# A Nanobody on a DUF402 Domain: How Side Chains Meet a Mixed Surface

The surface covered by this nanobody is mixed. An apolar, partly aromatic patch lies beside a helix that carries both acidic and basic side chains, and strands with polar and aromatic residues complete the site. The target is a DUF402 domain-containing protein from Paenibacillaceae.

Target sequence: MNNDCEVNVISPILPGVGIGIFTLKNHIKNYYDILKYYTVDKLDPYCEDDRKYAFLRSPFQMVFCIADCVHVVFHTMNGKLIEVTVLNGYKGCFNNRIYVGMPLSKFIELEPEFFCDVAAGIECYKHPQIKGISINHDPYFKIVESISVYVEEMYDENLEQIRKFERGDW

Starting nanobody sequence: EVQLVESGGGLVQPGGSLRLSCTASGMTSSRYDIGWYRQAPGNQRELAATITVTDLTFYADSVKGRFTISRDKNTVYLQMNSLKPEDTAVYYCHLNDLRRPGGGVHYWGQGTQVTVSS

This is the structural model for those sequences.
């Protein structure tokens, strides 16, 4: 192996916690051995290349595209990991049975308590009790396109809670 | 449908000032970053300034200290002072709706021309 922080693609997807070695709220410095070799482009709202590539999704959110199928996002103000998204090619599951690439109809059948958050303008499914997970679908192909776990504070309805997280107030 | 309506562009002499405005409508939430990109002929579009839902601001090095972004409800303003010929570009209002994990949805205005020349 050419580094100590090899990313596997089979770890369970853990809502509000993380995926594999990527633990939500962990500081970017703890991943230096993986991340130090990435080339960072200036602001690019999209990333379609899953090689060792990084970009600023906004001035405040840096995305690392690790392996073919894992995106990790750090907040630039505090250095903390706020999101892990797994994409096509990832083999790990949420709840032992929900995976990237599965038919959306099968997902709905297996997890009927998830509901679509139409208020976001992008169709994604969230659970009323299981926080910190989003099942993102491809509305054209009707599949689970990606699965994200994330820091709830960044999506809090109360903006003051977001400000506290961004600015390091605990 | 999200719409961005820009105004305030024009012709100005070096050292002059302009104030751009952009009014956003059709959003289903107030959770968005909004700001300004610019594109000079033959160049790639670049971010000039942005302001987040939590009032964090960013300025490109080329405009820092001369441009000020501000937000009043659904309207964002770019106060551009001490304008230089290098600031000549089409300025695009940009909205990034950050309600979904995994990336936002991007909306663009039609652009307003700013020309700085003697």
């Amino acid at each position: 192996m050419n580094n100590d922080c090899e990313v596997n693609v089979i770890s369970p997807i853990l809502p509000g916690v993380g995926i594999g070695i990527f633990t939500l709220k962990n500081h970017i410095k703890n991943y230096y051995d993986i991340l130090k070799y990435y080339t960072v482009d200036k602001l690019d709202p999209y990333c379609e290349d899953d090689r060792k590539y990084a970009f600023l999704r906004s001035p405040f959110q840096m995305v690392f595209c690790i392996a073919d199928c894992v995106h990790v996002v750090f907040h630039t103000m505090n250095g903390k990991l706020i999101e892990v998204t797994v994409l096509n090619g990832y083999k790990g599951c949420f709840n032992n049975r929900i995976y990237v690439g599965m038919p959306l109809s099968k997902f709905i059948e297996l997890e009927p308590e998830f509901f679509c958050d139409v208020a976001a303008g992008i169709e994604c499914y969230k659970h009323p009790q299981i926080k910190g997970i989003s099942i993102n679908h491809d509305p054209y192909f009707k599949i689970v396109e990606s699965i994200s776990v994330y820091v709830e504070e960044m999506y809090d309805e109360n903006l003051e809670q977001i400000r506290k997280f961004e600015r390091g107030d605990w | 449908e999200v719409q961005l309506v820009e105004s305030g562009g024009g012709l100005v002499q070096p050292g002059g000032s302009l104030r751009l405005s952009c009014t956003a409508s059709g959003m289903t939430s107030s959770r968005y970053d909004i700001g300004w990109y610019r594109q000079a002929p033959g160049n790639q579009r670049e971010l000039a300034a942005t302001i987040t839902v939590t009032d964090l601001t960013f300025y490109a090095d080329s405009v820092k200290g001369r441009f000020t972004i501000s937000r009043d409800k659904n309207t964002v303003y770019l106060q551009m002072n001490s304008l230089k010929p290098e600031d000549t570009a089409v300025y695009y209002c940009h909205l990034n709706d950050l309600r979904r994990p995994g990336g936002g949805v991007h909306y663009w205005g039609q652009g307003t021309q700013v020309t700085v020349s003697s």

Residues are numbered sequentially along each chain. In the starting model, the binder's CDR2 lay over target P59, F60 and M77 and reached the helix residues L159, I162, R163 and E166. Its CDR3 met target E83, S134, N136, Y150 and Y155, while R31 in CDR1 approached D156 and E157. Structures and binding effects alike were computed, not measured; they are plausible, but they remain predictions.

The starting design was the first baseline. Each mutant was compared with the current baseline and replaced it only if predicted to bind better.

## 1. P101→M

This mutant carried one edit in CDR3, P101→M. Predicted binding was essentially unchanged, and the baseline stayed as it was. P101 had packed against target S134, Y150 and Y155; M101 kept all three and added S148. Both side chains are apolar, which may be why the exchange was tolerated.

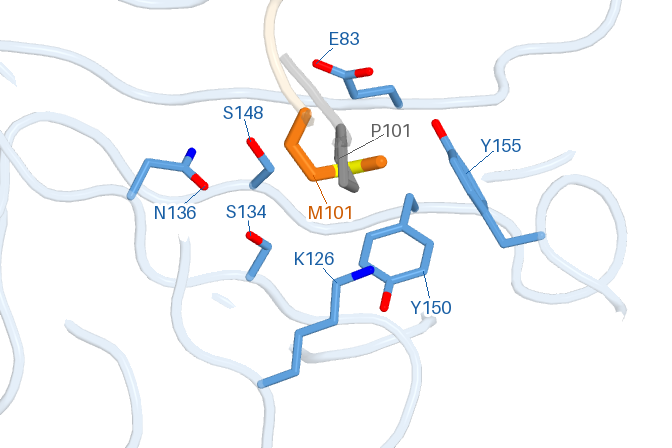
P101→M, with the old side chain in gray, the new one in orange and target residues, including S134, Y150 and Y155, in blue. Only one of the repeated predictions is pictured each time, with dashes for its possible hydrogen bonds; some don't hold up in repeat predictions, and the text doesn't count them.

## 2. V105→Y

Here the edit was V105→Y, also in CDR3. It left predicted affinity about the same, so the baseline was kept. Neither V105 nor Y105 held a steady contact with the target, which fits the small effect. Nearby, the binder's R99 gained a hydrogen bond to the backbone of target G121, without evident benefit.

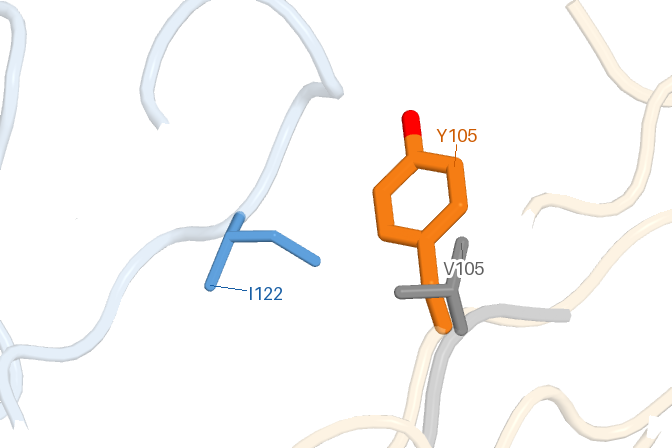
V105→Y, shown with target I122.

## 3. T54→K and H106→M

Two edits were combined: T54→K in CDR2 and H106→M in CDR3. The mutant was predicted to bind far worse, and the baseline remained. T54 had packed on target I162 and R163 and hydrogen-bonded to E166; H106 had packed on P45. The mutant's modelled placement was too uncertain for its new contacts to be read. Lysine's positive charge near target R163 may have been unfavorable, but the two edits cannot be separated.

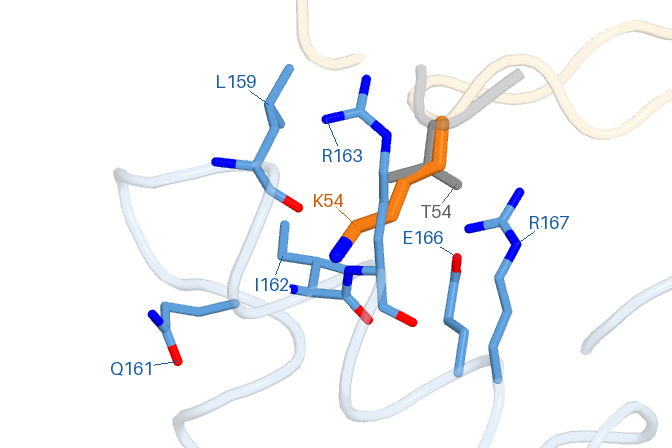
T54→K laid onto the earlier design's pose, with target residues including I162, R163 and E166.

## 4. T52→N and R100→I

This mutant joined T52→N in CDR2 to R100→I in CDR3. Predicted binding improved, and both edits were carried into a new baseline. N52 kept the packing of T52 on target F60 and added a hydrogen bond to E166. R100 had packed on N136, whereas I100 packed on A119 and C124, where an apolar side chain plausibly fits better than a charged one. Elsewhere in the binder, D33 gained a hydrogen bond to target S58, T54 gained one to R167, and T50 packed on F60. The credit is shared.

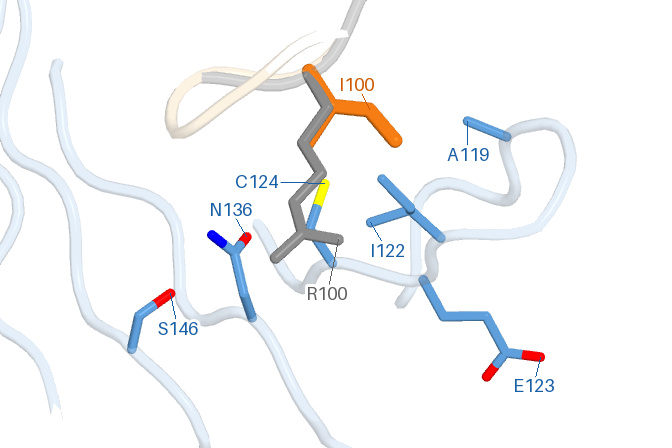
R100→I, with target residues including A119, C124 and N136.

## 5. T54→I

The single edit was T54→I, at the CDR2 position facing the target helix. Predicted affinity decreased greatly, and the baseline was retained. T54 had hydrogen-bonded to target E166 and R167 while packing on I162 and R163. I54 still packed there, and on E166, but made none of those hydrogen bonds. Isoleucine's side chain cannot hydrogen-bond, a likely part of the cost beside charged residues.

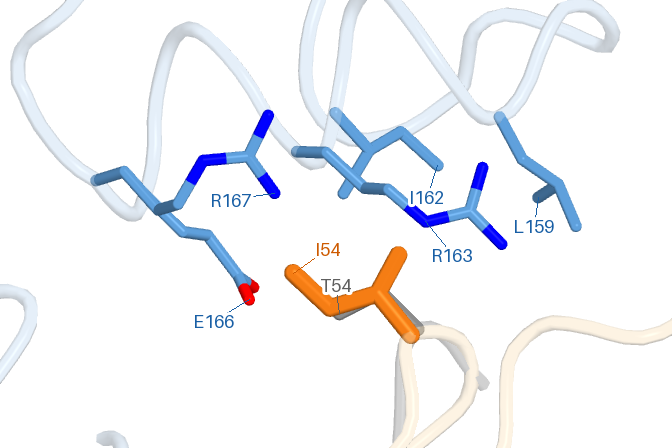
T54→I, with target I162, R163, E166 and R167 among the residues drawn.

## 6. L56→H and T57→V

L56→H and T57→V changed neighboring CDR2 residues. Together they reduced predicted binding, and neither was kept. L56 had packed on target F60, M77, E166 and R167; H56 retained only M77. Residue 57 made just marginal contact with F60 in either form. Histidine is more polar than leucine, so it may suit this largely apolar contact less well, though the pair was not tested separately.

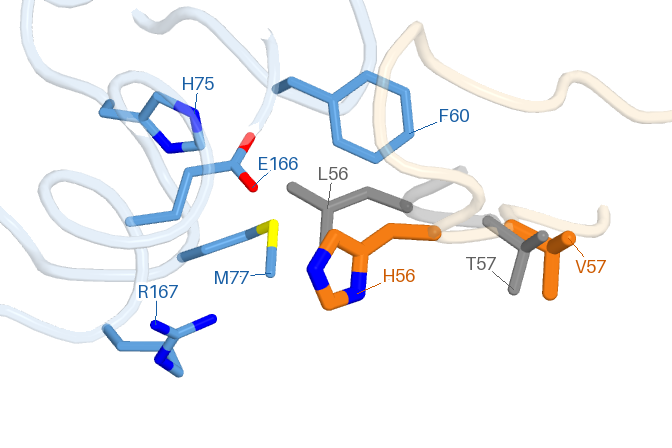
L56→H and T57→V, with target F60, H75, M77, E166 and R167.

## 7. F58→D and P101→I

This mutant paired F58→D in CDR2 with P101→I in CDR3. It was predicted to bind far worse, leaving the baseline in place. F58 had packed on target P59 and F60, and P101 on Y150 and Y155. No reliable placement emerged for the mutant, so its replacement contacts are unknown. A negative charge in place of an aromatic ring against P59 and F60 is a plausible problem, but the share of P101→I is unresolved.

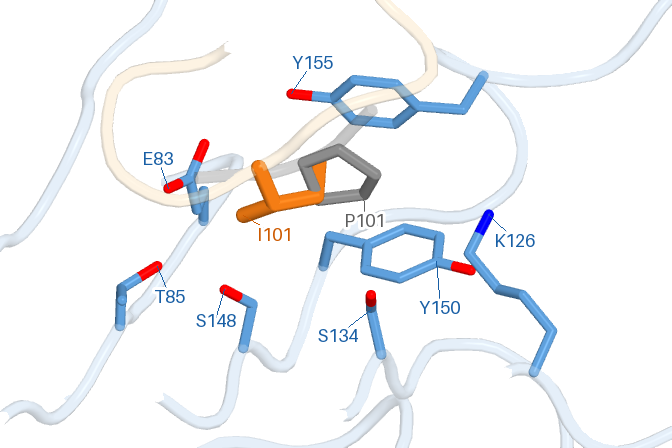
P101→I, with target residues including E83, Y150 and Y155.

## 8. T54→L

Position 54 was edited again, this time as T54→L alone. Predicted binding was far weaker, and T54 stayed in the baseline. Threonine's hydrogen bonds to target E166 and R167 accompanied its packing on I162 and R163. The model did not settle on a dependable arrangement for L54, but leucine, like isoleucine, is larger than threonine and has no side-chain hydrogen-bonding group.

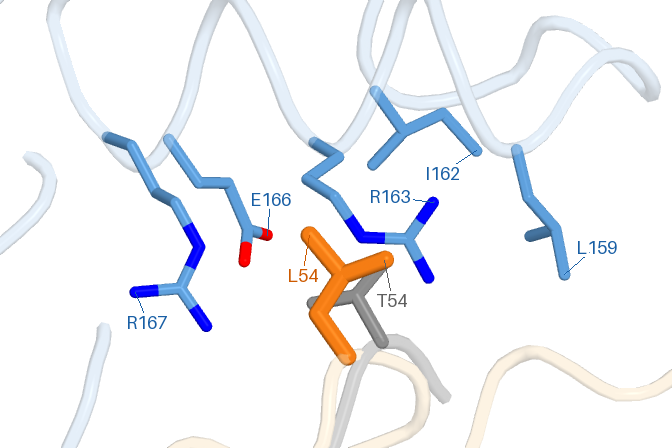
T54→L, with target L159, I162, R163, E166 and R167.

## 9. T54→Y and R99→N

T54→Y in CDR2 was made together with R99→N in CDR3. Predicted affinity fell sharply, so the baseline did not change. T54 had the helix contacts already described, and R99 hydrogen-bonded to the backbone of target V118. The mutant's own contacts could not be modelled with confidence. Tyrosine can hydrogen-bond but is much bulkier than threonine, so size may have mattered; R99→N may also have contributed.

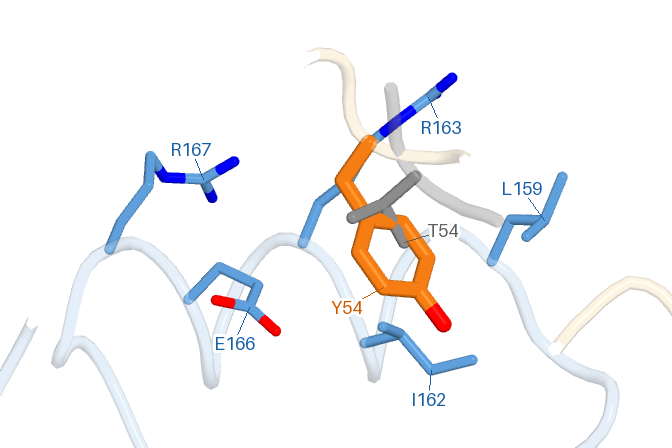
T54→Y, with target residues including I162, R163, E166 and R167.

## 10. R31→L

The edit was R31→L in CDR1. The mutant was predicted to bind better, and L31 became part of the baseline. R31 had hydrogen-bonded to the backbone of target D156 and packed on I162. L31 instead packed on Y155 and E157, while the binder's S30 gained hydrogen bonds to E157 through both its backbone and its side chain. Apolar leucine may suit the aromatic Y155, and the new S30 contacts may also have helped.

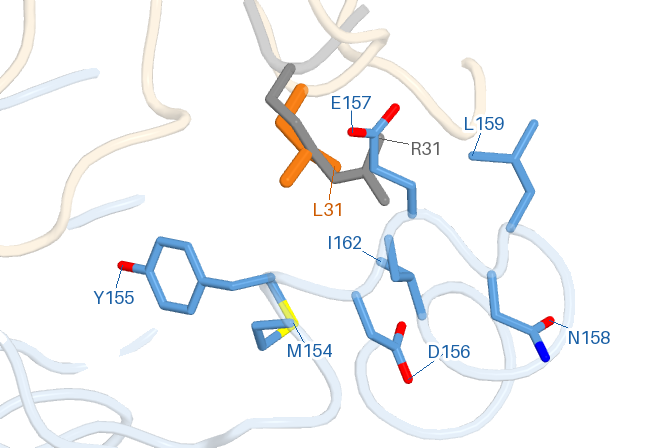
R31→L, with target residues including Y155, D156, E157 and I162.

## 11. S30→L, G103→S, G104→A and Y107→L

Four edits came together: S30→L in CDR1, and G103→S, G104→A and Y107→L in CDR3. Predicted binding improved again, and all four were carried forward. L30 kept the backbone hydrogen bond to target E157, lost the one from the side chain, and packed on E157 and L159. The binder's S29 now hydrogen-bonded to E157. A104 packed on R57, which G104 had only grazed; S103 touched the target lightly, and L107 made no steady contact. Some contacts were lost, including a salt bridge from R99 to D117. Apolar packing of L30 on L159 is one plausible gain, but no single edit can be credited.

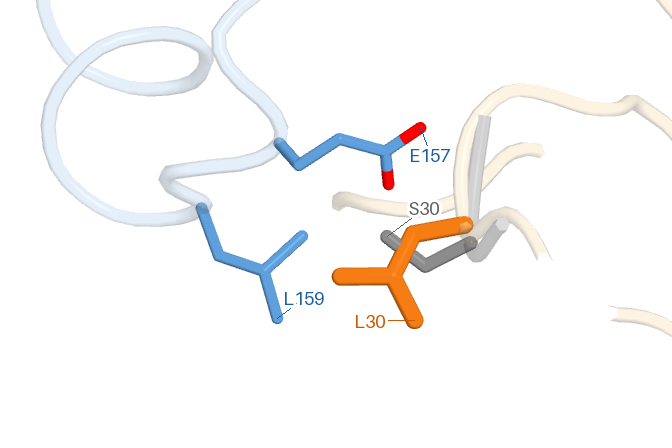
S30→L, with target E157 and L159.

## 12. V53→S

V53→S altered CDR2 alone. Predicted affinity was about the same, and the baseline kept its valine. V53 had packed on target L159, which S53 barely reached, while the binder's T50 gained packing on F60. The smaller, more polar serine gave up apolar contact, apparently at little cost.

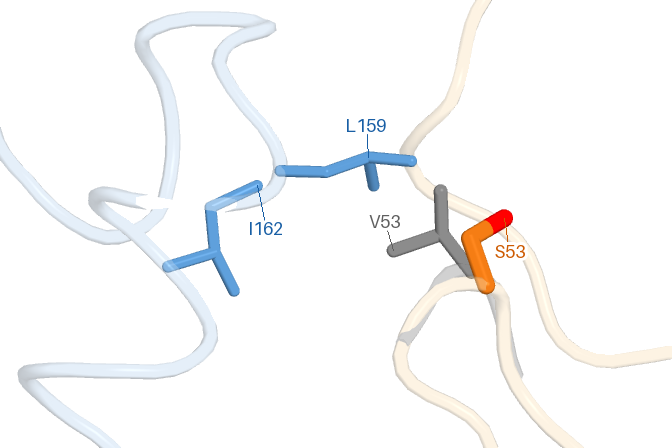
V53→S, with target L159 and I162.

## 13. F58→E, L98→H, G102→R and S103→Y

This mutant combined F58→E in CDR2 with L98→H, G102→R and S103→Y in CDR3. Its predicted binding was far worse, and none of the edits was retained. Before them, F58 packed on target P59, L98 packed on R57, G102 gave a backbone hydrogen bond to E83, and S103 made only slight contacts. The altered interface could not be modelled reliably. Replacing aromatic F58 with a charged residue may have hurt, but four simultaneous edits leave the cause open.

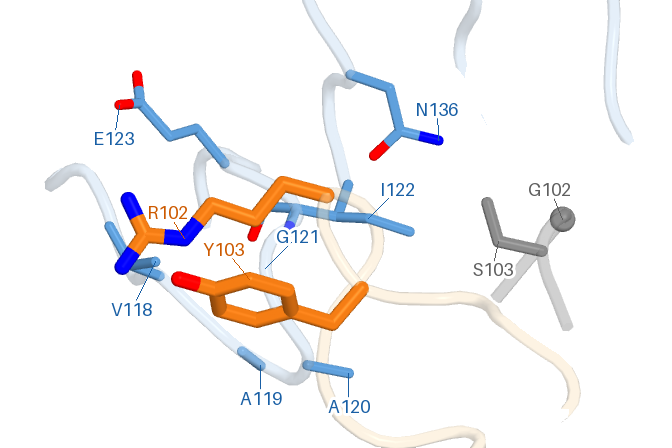
G102→R and S103→Y laid onto the earlier design's pose, with target residues including A119, I122 and N136.

## 14. F58→L and L98→A

F58→L in CDR2 accompanied L98→A in CDR3. The mutant was predicted to bind far worse, and the baseline stood. L58 packed on target F60 rather than P59, while A98 lost the packing of L98 on R57 and only grazed Q61 and Y155. The binder's D33 and N96 also lost hydrogen bonds, to S58 and to the backbone of R57. Both new side chains are smaller, which may have weakened the packing; their effects were not isolated.

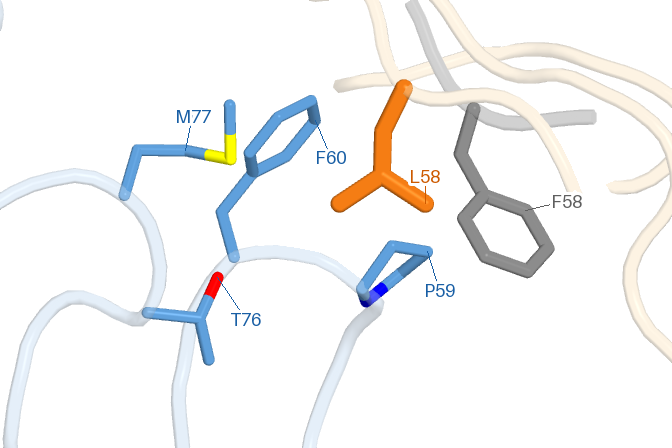
F58→L, with target P59, F60, T76 and M77.

## 15. L30→I

L30→I was a single edit in CDR1. Predicted binding was essentially unchanged, and leucine remained in the baseline. I30 preserved the backbone hydrogen bond to target E157 and the packing on E157 and L159. The two side chains are equally apolar and similar in size, a likely reason for the near-equivalence.

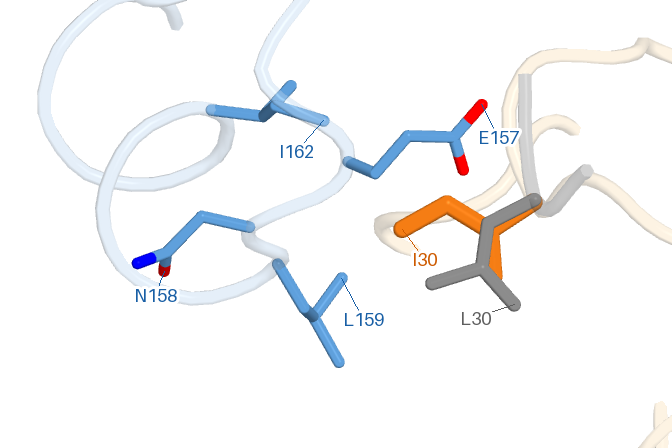
L30→I, with target E157, N158, L159 and I162.

## 16. L56→I and G102→Q

The edits were L56→I in CDR2 and G102→Q in CDR3. Predicted affinity decreased greatly, and neither edit was adopted. I56 kept packing on target F60, M77 and E166 but lost R167. Q102 retained the backbone hydrogen bond to E83 and even added contacts with H71 and T85. Meanwhile, the binder's L98 lost its packing on R57 and D97 its packing on A120. These changes do not clearly account for so large a drop.

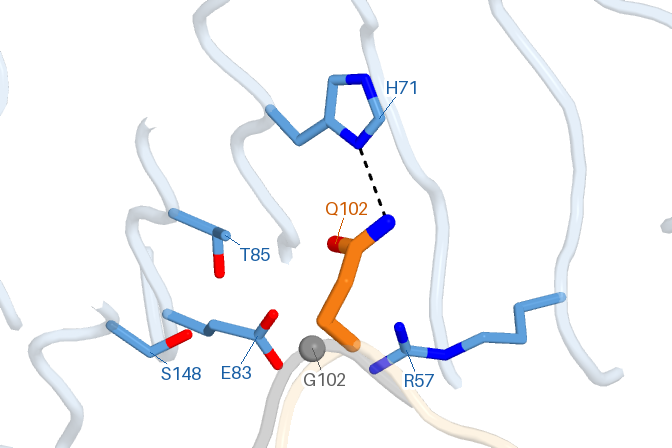
G102→Q, with target R57, H71, E83, T85 and S148.

## The final design

The best design overall was mutant 11, predicted to bind far better than the start. It carries S30→L, R31→L, T52→N, R100→I, G103→S, G104→A and Y107→L.

Final nanobody sequence: EVQLVESGGGLVQPGGSLRLSCTASGMTSLLYDIGWYRQAPGNQRELAATINVTDLTFYADSVKGRFTISRDKNTVYLQMNSLKPEDTAVYYCHLNDLRIPGSAVHLWGQGTQVTVSS

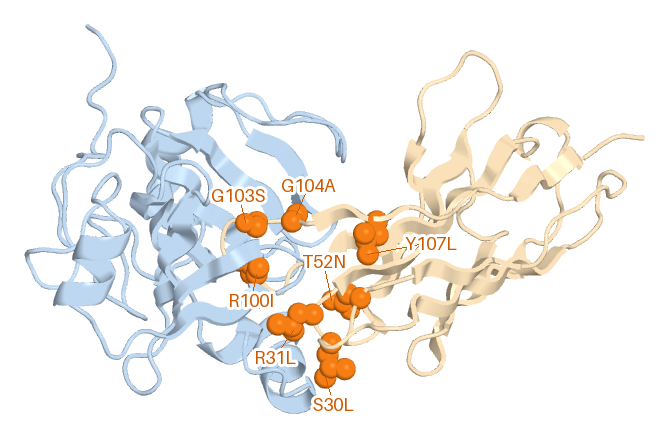
The whole final complex, with the target in pale blue, the binder in pale orange and the side chains that differ from the start as orange spheres.

## What this target wants from a binder

The predictions favor a small, hydrogen-bonding residue at position 54, facing target I162, R163, E166 and R167. Threonine outperformed every replacement tried. Isoleucine and leucine failed to match it as single edits; lysine and tyrosine did so only in combinations, so their evidence is less direct. Asparagine at 52 is a promising partner, adding a hydrogen bond to E166, although it arrived with R100→I.

Against target P59 and F60, the predictions favor keeping aromatic F58 and avoiding acidic replacements or leucine. Leucine at 56 also appears preferable to histidine or isoleucine. Every one of these comparisons involved companion edits, so the cautions are provisional.

In CDR1, apolar side chains suit the area around Y155, E157 and L159: leucine at 31 was supported by a single edit, and leucine and isoleucine at 30 were nearly interchangeable. In CDR3, isoleucine at 100 fits the apolar surface near A119 and I122, while L98 and G102 are best left alone until tested individually. Positions 53, 101 and 105 look more forgiving, since V53→S, P101→M and V105→Y each changed little. The broad pattern is apolar packing at the edges, an aromatic residue over P59, and compact polarity at the charged helix.